# Antibody Fv variants against a thioesterase domain-containing protein

The target is a thioesterase domain-containing protein from Alphaproteobacteria.

Target sequence: MTSTQIPDGYRLYKAPELFPEKIGPLYFRRDGDEYEFGFLVEKHHTNFNGMLHGGMMMAFADEMMGIQVYNAIGKRPCVTISLNFDFIAGAKQGEWVTLKSSITRQGLSVVFIRGELLVGDKIILTADGIWKIIGR

Starting Fv, numbered sequentially along each chain: VH: QVQLQQSGPRLVRPSQTLSLTCAISGDSSSLSKYDWSWIRQSPSRGLEWLGRTYVQNPDYNDYAVSVKSRITVNPDTSRNQFTLQLNSVTPEDTALYYCARLRGMKGNFDIWGQGTLVTVSS VL: QSALTQPASVSGSPGQSITISCTGTSSNIGRKKSVSWYQQHPDKAPKVLLYEVSKRPSGVSSRFSGSKSGNTASLTISGLQAEDQADYHCSSSDDSALIVFGGGTKLTVL

Backbone model:
Amino acid sequence: MTSTQIPDGYRLYKAPELFPEKIGPLYFRRDGDEYEFGFLVEKHHTNFNGMLHGGMMMAFADEMMGIQVYNAIGKRPCVTISLNFDFIAGAKQGEWVTLKSSITRQGLSVVFIRGELLVGDKIILTADGIWKIIGR
Amino acid sequence: QVQLQQSGPRLVRPSQTLSLTCAISGDSSSLSKYDWSWIRQSPSRGLEWLGRTYVQNPDYNDYAVSVKSRITVNPDTSRNQFTLQLNSVTPEDTALYYCARLRGMKGNFDIWGQGTLVTVSS
Amino acid sequence: QSALTQPASVSGSPGQSITISCTGTSSNIGRKKSVSWYQQHPDKAPKVLLYEVSKRPSGVSSRFSGSKSGNTASLTISGLQAEDQADYHCSSSDDSALIVFGGGTKLTVL
């Protein structure tokens, strides 16, 4: 059961038996082409010191930035070919982590995207990525 | 210039099911990119939110407690429309029914249908 | 017995400022940012005036302003005009992600 700390308009990103369920619960909300993603840091997301695991930050960024690319290219198949991460700060259990991302360039076969993970206004991770558009 | 066009019967007998349809038209707005709600209005109770559909995850639709046992909101992405079904109606369900687009990030209803006055009576 | 309490009616004269209150609980107005106001003229659908307590959509006059304190949200209309005569409705989300409305306020411009 999720905490009442989930902000308004967010709903569960449903991915039964897939990776997002395993690392979740993950949440999203949208208006038109704008998407926001988030998750509440729970115990299973933390390392021994009670801090959000860096691997969780990377997995969340890859999954959610990938969804944004997928939607932006008309729901064509795509895959991650490059992601560079900078770990800026930590987060603790009970904190709400969001992803802000924007496509910086959309070519015919590749998409460039930048993302930031935040707790409130604090940036905890930055990501720069390239996705490959697969097939037609 | 997105528009919501409502259709459905205006007279329903007690114990029957009220069914209304809201069709979305205009520029490339699509049902799957927004959240959608039904809201009704009576002179004595004002506006009453009934429920919303999250199109991608309709199993997680939210419904007002007062109607939760009787209501279903169904998206139909192929027709770019969504429906209200309200079962077992009584005269207290007589109201002006609106469909509306819900802005998931802003929390407001920015586009409304024209309204359909539904009378529940024998 | 609306979840949010508004006065049934308010009146004012042209040029005056008036305020319409909307009182809820800590589980809706008190805690949630998703507080909105709607204007409704006779035989028309409601039209959003404010969202997120105080934000105006494009095309809404700056004469409409909003605020909240504790469990009460307020809509203020400054420089009252005849065309402001309408019904005004508040809404809020709650802790269960449901949406609730106030009972509505009829504004009469004298």

All structures and binding outcomes here are predicted rather than measured.

## Round 1: VH Tyr54 to Glu and VH Met105 to Lys

Predicted binding is much weaker with this pair, so the starting design remains the incumbent. There, VH Tyr54 rests against target Arg11, and VH Met105 lies across target Arg29 to Asp31 and Glu34 to Glu36. Charged replacements may suit that packing poorly, but the variant cannot be placed reliably.

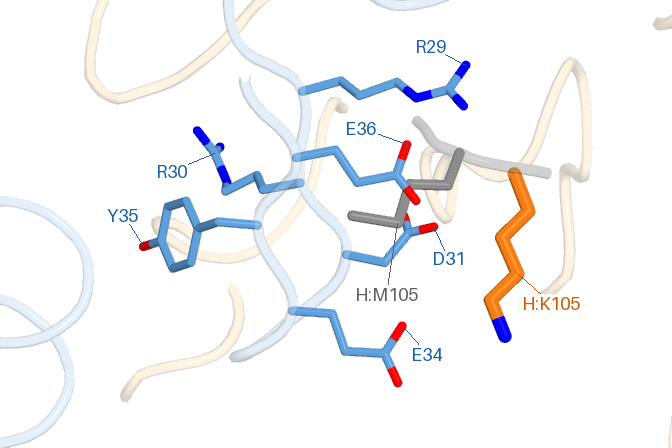
VH Met105 to Lys, overlaid on the earlier pose, with the old side chain gray, the new orange, and target Arg29 to Asp31 and Glu34 to Glu36 blue. These views use one predicted model apiece and draw its polar contacts as dashes; the discussion ignores those that don't recur across predictions.

## Round 2: VH Tyr60 to Lys and VH Met105 to Phe

The predicted effect is about neutral, and neither mutation is kept. The pose shifts, yet VH Phe105 covers the same residues as methionine, suggesting that another hydrophobic side chain can serve. VH Lys60 gives up the tyrosine's contact with target Lys14 and only grazes target Thr2.

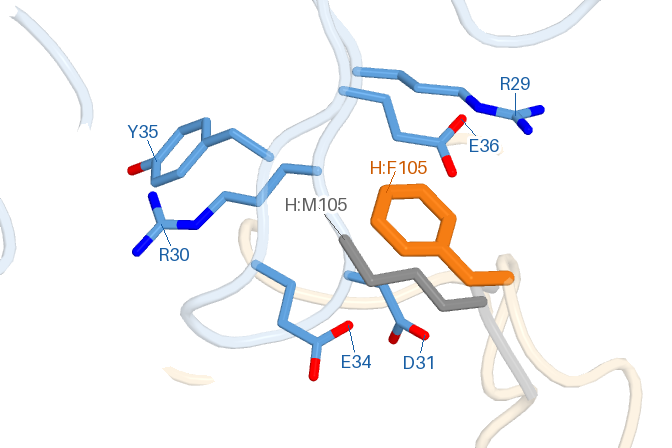
VH Met105 to Phe near target Arg29, Asp31 and Glu36, with the old binder overlaid on the new pose.

## Round 3: VH Val55 to Thr and VL Ser93 to Tyr

These mutations bring a large predicted gain and give a new incumbent. VL Tyr93 trades serine's hydrogen bond to target Asp8 for packing against Asp8 and Gly9. VH residue 55 only brushes target Arg30 either way, so the ring is the likelier contributor, though it is not tested alone. VH Tyr54 also gains contact with target Phe28, and VH Tyr60 a backbone hydrogen bond to target Arg11.

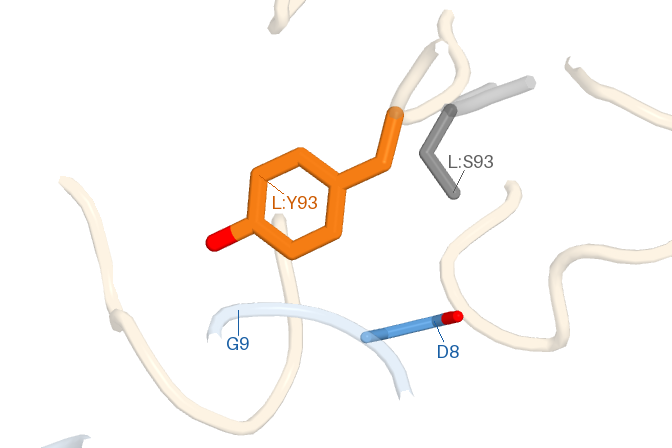
VL Ser93 to Tyr beside target Asp8 and Gly9.

## Round 4: VH Arg103 to Lys and VL Arg31 to Gly

The pair is predicted to impair binding severely. In the incumbent, VH Arg103 forms a salt bridge with target Asp31, and VL Arg31 leans on target Gln5. Lysine keeps the charge without arginine's flat guanidinium, while glycine removes the side chain. With no dependable pose, the cause stays open.

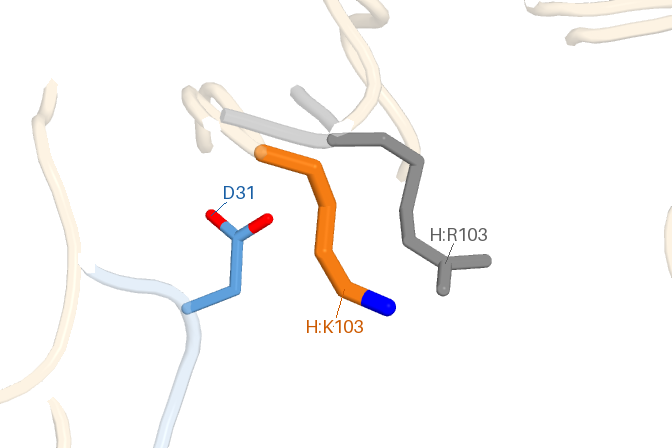
VH Arg103 to Lys with target Asp31.

## Round 5: VL Arg31 to Asn and VL Tyr93 to Asp

The modelled interface deteriorates sharply. VL Asn31 replaces packing against target Gln5 with a hydrogen bond, but VL Asp93 puts a carboxylate beside target Asp8. Repulsion is a plausible cause, and VL Lys32, Lys33 and Ser34 each lose an interaction with that aspartate.

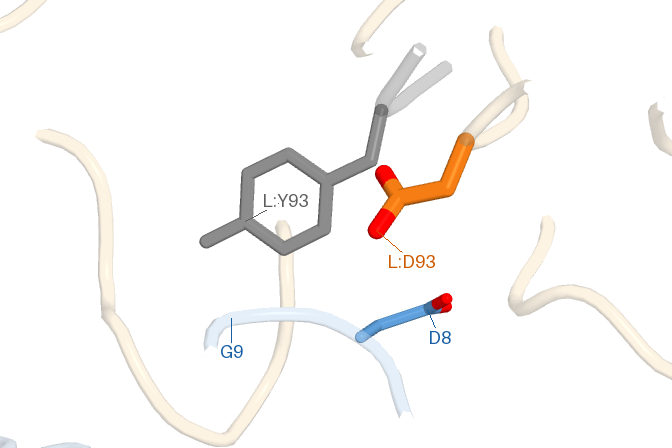
VL Tyr93 to Asp beside target Asp8 and Gly9.

## Round 6: VH Tyr60 to Asn and VL Tyr93 to Asn

Replacing both tyrosines gives a large predicted loss. The incumbent's VH Tyr60 spans target Arg11, Lys14 and Phe28, whereas asparagine holds only Lys14. VL Asn93 scarcely reaches target Asp8 and Gly9. No charge is added, so lost packing is the likely explanation.

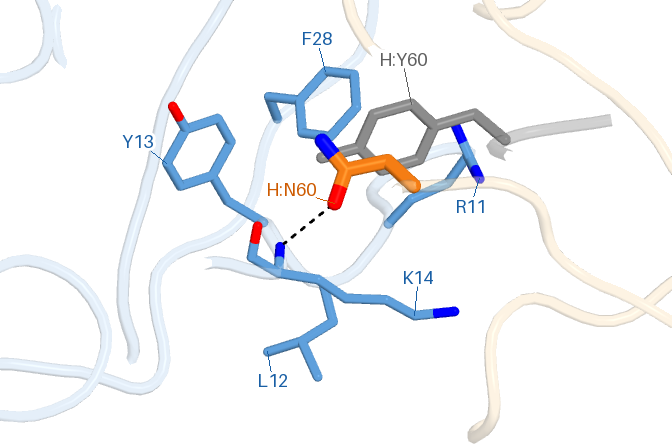
VH Tyr60 to Asn among target Arg11, Lys14 and Phe28.

## Round 7: VH Tyr34 to Arg and VL Tyr93 to Leu

The predicted effect is strongly negative. VH Tyr34 normally lies against target Gly32, its backbone hydrogen bonding to target Arg30. Arginine would bring like charge near Arg30, and leucine may cover target Asp8 and Gly9 less well than a ring. Both ideas are conjecture, since the variant's placement is uncertain.

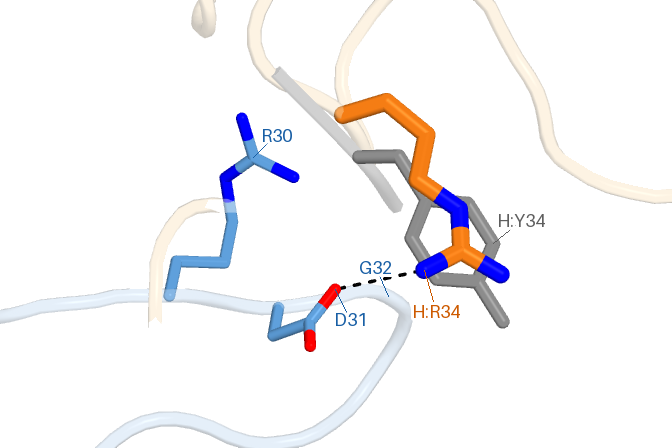
VH Tyr34 to Arg with target Arg30, Asp31 and Gly32.

## Round 8: VH Tyr60 to Lys and VH Arg103 to Lys

With two new lysines, predicted binding is far weaker. VH Lys60 keeps target Lys14 but loses Arg11 and Phe28. VH Lys103 still touches target Asp31, without the salt bridge. Lys60 is tolerated in round 2, so either Arg103 matters more or Tyr60 has become more valuable as its contacts have broadened.

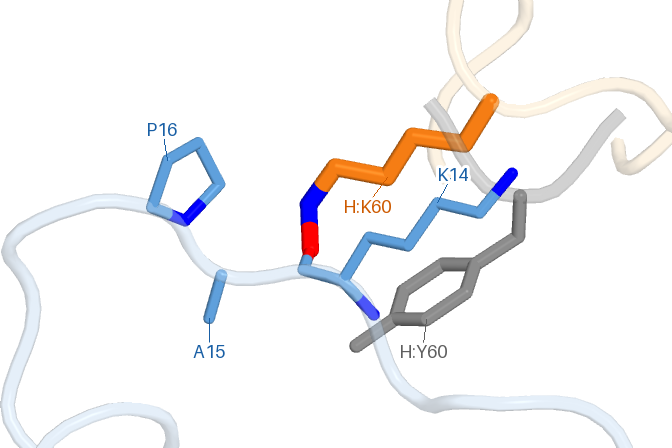
VH Tyr60 to Lys near target Lys14, Ala15 and Pro16, with the old binder overlaid on the new pose.

## Round 9: VH Gln56 to Glu and VH Gly104 to Pro

The modelled interface improves, and this variant becomes the incumbent. VH Pro104 sits against target Asp31, which glycine only skims, and may also stiffen CDR-H3. VH Glu56 loses glutamine's hydrogen bond to target Arg30 and its contact with target Lys75. The contacts point to proline, although the two mutations are not separated.

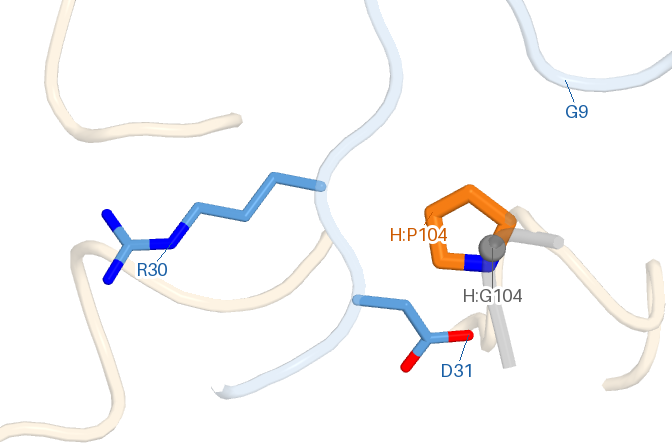
VH Gly104 to Pro with target Gly9, Arg30 and Asp31.

## Round 10: VH Ser32 to Tyr and VL Arg31 to Ser

This combination is a predicted loss against the new incumbent. VH Tyr32 lacks serine's backbone hydrogen bond to target Arg30, and VL Ser31 drops a marginal contact with target Gln5. VL Lys33 gains a salt bridge to target Asp8, apparently too little to offset the losses, which include two CDR-L1 hydrogen bonds to that residue.

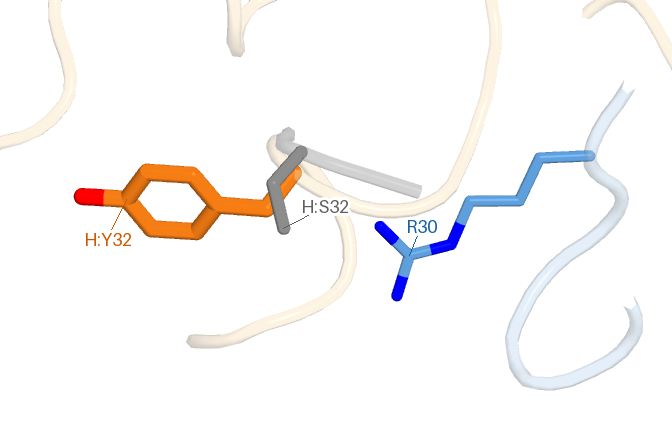
VH Ser32 to Tyr beside target Arg30.

## Round 11: VH Tyr60 to Asn and VL Tyr93 to Asp

Predicted binding weakens greatly. VH Asn60 keeps hold of target Lys14 but not Arg11 or Phe28, and VH Tyr54 also leaves Phe28. VL Asp93 again sets negative charge against target Asp8 and no longer covers Gly9. Both sites probably contribute.

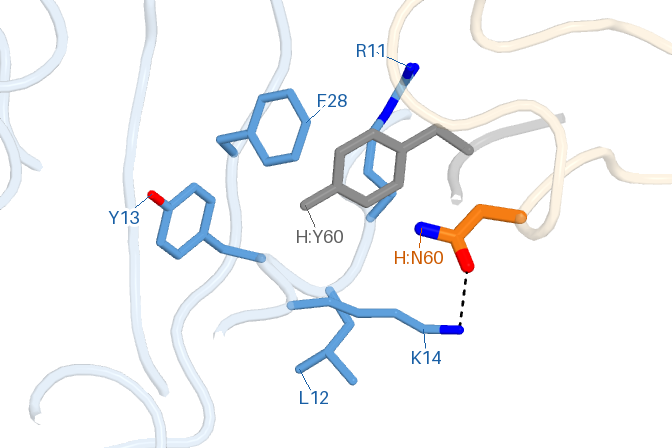
VH Tyr60 to Asn with target Arg11 to Lys14 and Phe28.

## Round 12: VL Arg31 to Tyr and VL Lys33 to Glu

A large predicted loss follows these CDR-L1 mutations. In the incumbent, VL Arg31 hardly meets target Gln5, while the VL Lys33 backbone hydrogen bonds to target Asp8. A less positive loop may suit that aspartate poorly, but no trustworthy pose is available to show it.

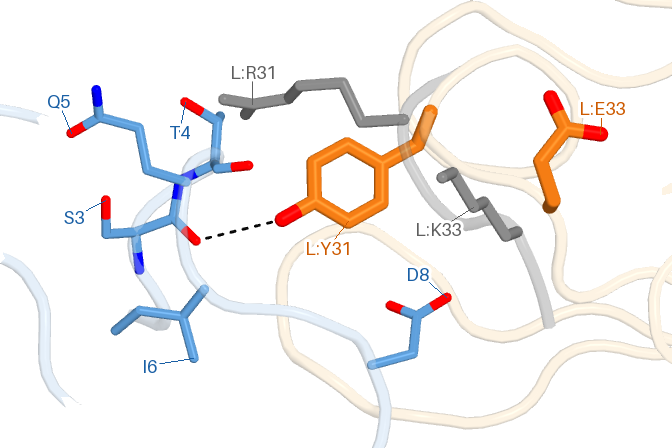
VL Arg31 to Tyr and VL Lys33 to Glu near target Ser3 to Ile6 and Asp8.

## Round 13: VH Asp59 to Glu and VH Tyr60 to Met

Together these are predicted to impair binding. VH Met60 preserves packing against target Arg11, Lys14 and Phe28, but tyrosine's hydrogen bond to the Lys14 backbone goes, as does the bond from the VH Asp59 backbone to Lys14. Packing alone seems insufficient here.

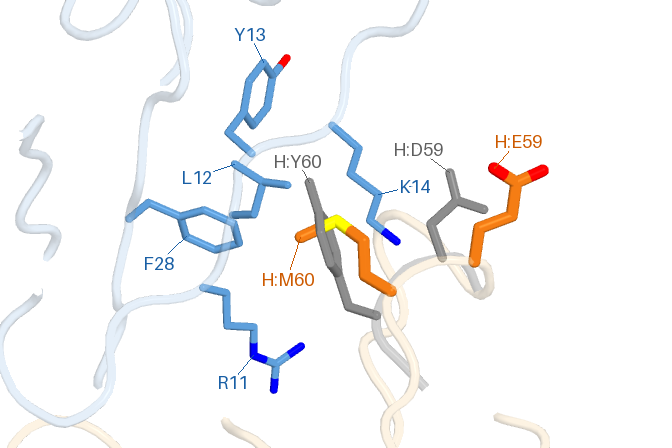
VH Asp59 to Glu and VH Tyr60 to Met with target Arg11, Lys14 and Phe28.

## Round 14: VH Arg52 to Ser and VH Tyr60 to Asn

The predicted effect is negative. VH Ser52 removes a positive charge near target Arg11, and VH Glu56 gains a salt bridge to target Arg30. However, VH Asn60 stops packing against target Arg11 and Lys14, retaining only Phe28 and the bond to the Lys14 backbone. Losing the ring may outweigh the improved electrostatics.

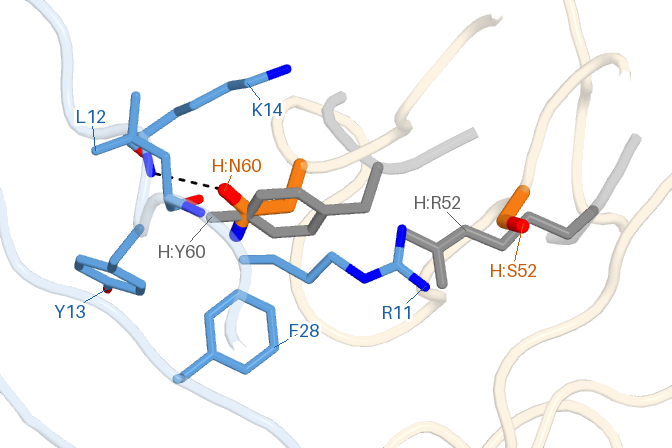
VH Arg52 to Ser and VH Tyr60 to Asn near target Arg11, Lys14 and Phe28.

## Round 15: VH Met105 to Ile and VL Ser34 to Tyr

Predicted binding is essentially unchanged, and the incumbent stays. VH Ile105 keeps methionine's partners and adds target Arg30 and Tyr35. VL Tyr34 gains a hydrogen bond to target Arg29 but forfeits serine's hydrogen bonds to target Asp8. The changes may cancel, or each may matter little.

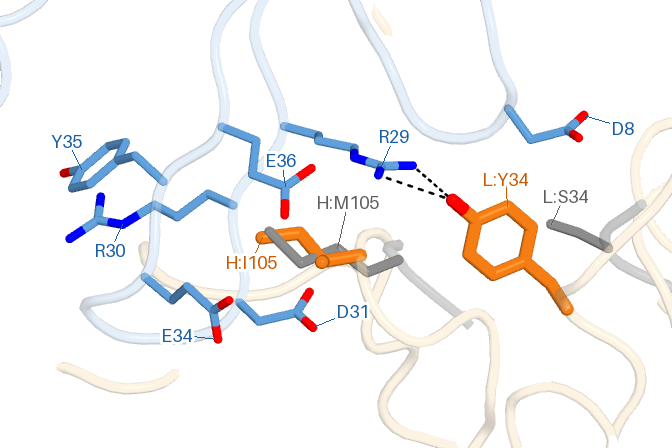
VH Met105 to Ile and VL Ser34 to Tyr with target Asp8, Arg29 to Asp31 and Glu34 to Glu36.

## Round 16: VH Tyr54 to Gln and VL Arg31 to Leu

The modelled interface deteriorates. VH Tyr54 contacts target Phe28 and hydrogen bonds to the Arg30 backbone, whereas glutamine turns to target Arg11, which VH Tyr60 no longer packs against. VL Leu31 finds no stable partner, and neighbouring contacts with target Asp8 rearrange, so either mutation could be responsible.

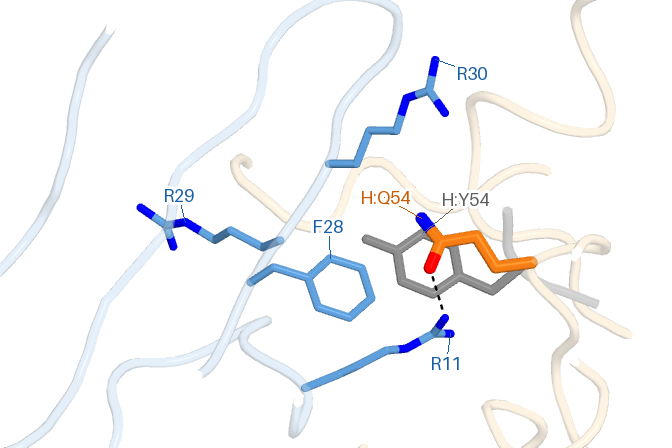
VH Tyr54 to Gln with target Arg11, Phe28, Arg29 and Arg30.

## The final design and what the target wants

The best design is the round 9 variant, with predicted binding far stronger than the start. It carries VH Val55 to Thr, VH Gln56 to Glu, VH Gly104 to Pro and VL Ser93 to Tyr, and its interface is modelled with moderate confidence.

Final Fv: VH: QVQLQQSGPRLVRPSQTLSLTCAISGDSSSLSKYDWSWIRQSPSRGLEWLGRTYTENPDYNDYAVSVKSRITVNPDTSRNQFTLQLNSVTPEDTALYYCARLRPMKGNFDIWGQGTLVTVSS VL: QSALTQPASVSGSPGQSITISCTGTSSNIGRKKSVSWYQQHPDKAPKVLLYEVSKRPSGVSSRFSGSKSGNTASLTISGLQAEDQADYHCSSYDDSALIVFGGGTKLTVL

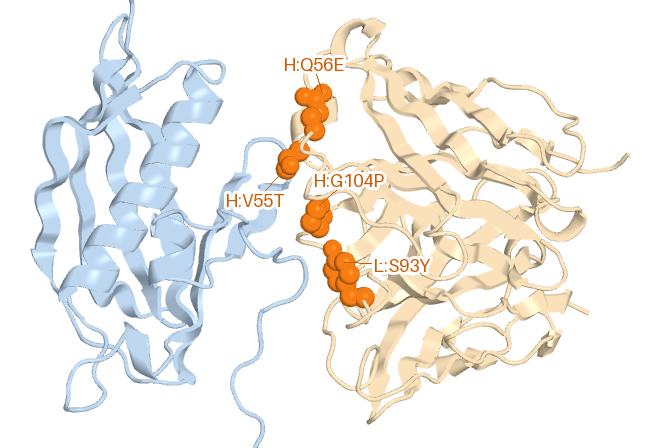
The final complex, with the target pale blue, the binder pale orange and side chains that differ from the start as orange spheres.

Because every mutation comes paired, preferences at single positions are inferences. The predictions favor tyrosine at VL 93, over target Asp8 and Gly9, with CDR-L1 hydrogen bonding to Asp8. They also favor tyrosines at VH 54 and 60, combining packing and hydrogen bonds around target Arg11, Lys14, Phe28 and Arg30. Target Asp31 appears best served by arginine at VH 103 and proline at VH 104. VH 105 suits a hydrophobic side chain, with methionine, phenylalanine and isoleucine all apparently acceptable.

The predictions disfavor acidic residues near target Asp8 and smaller polar replacements for those tyrosines. More tentatively, they argue against lysine at VH 103 or 105 and against disturbing VH Ser32 and Tyr34 beside target Arg30 to Gly32.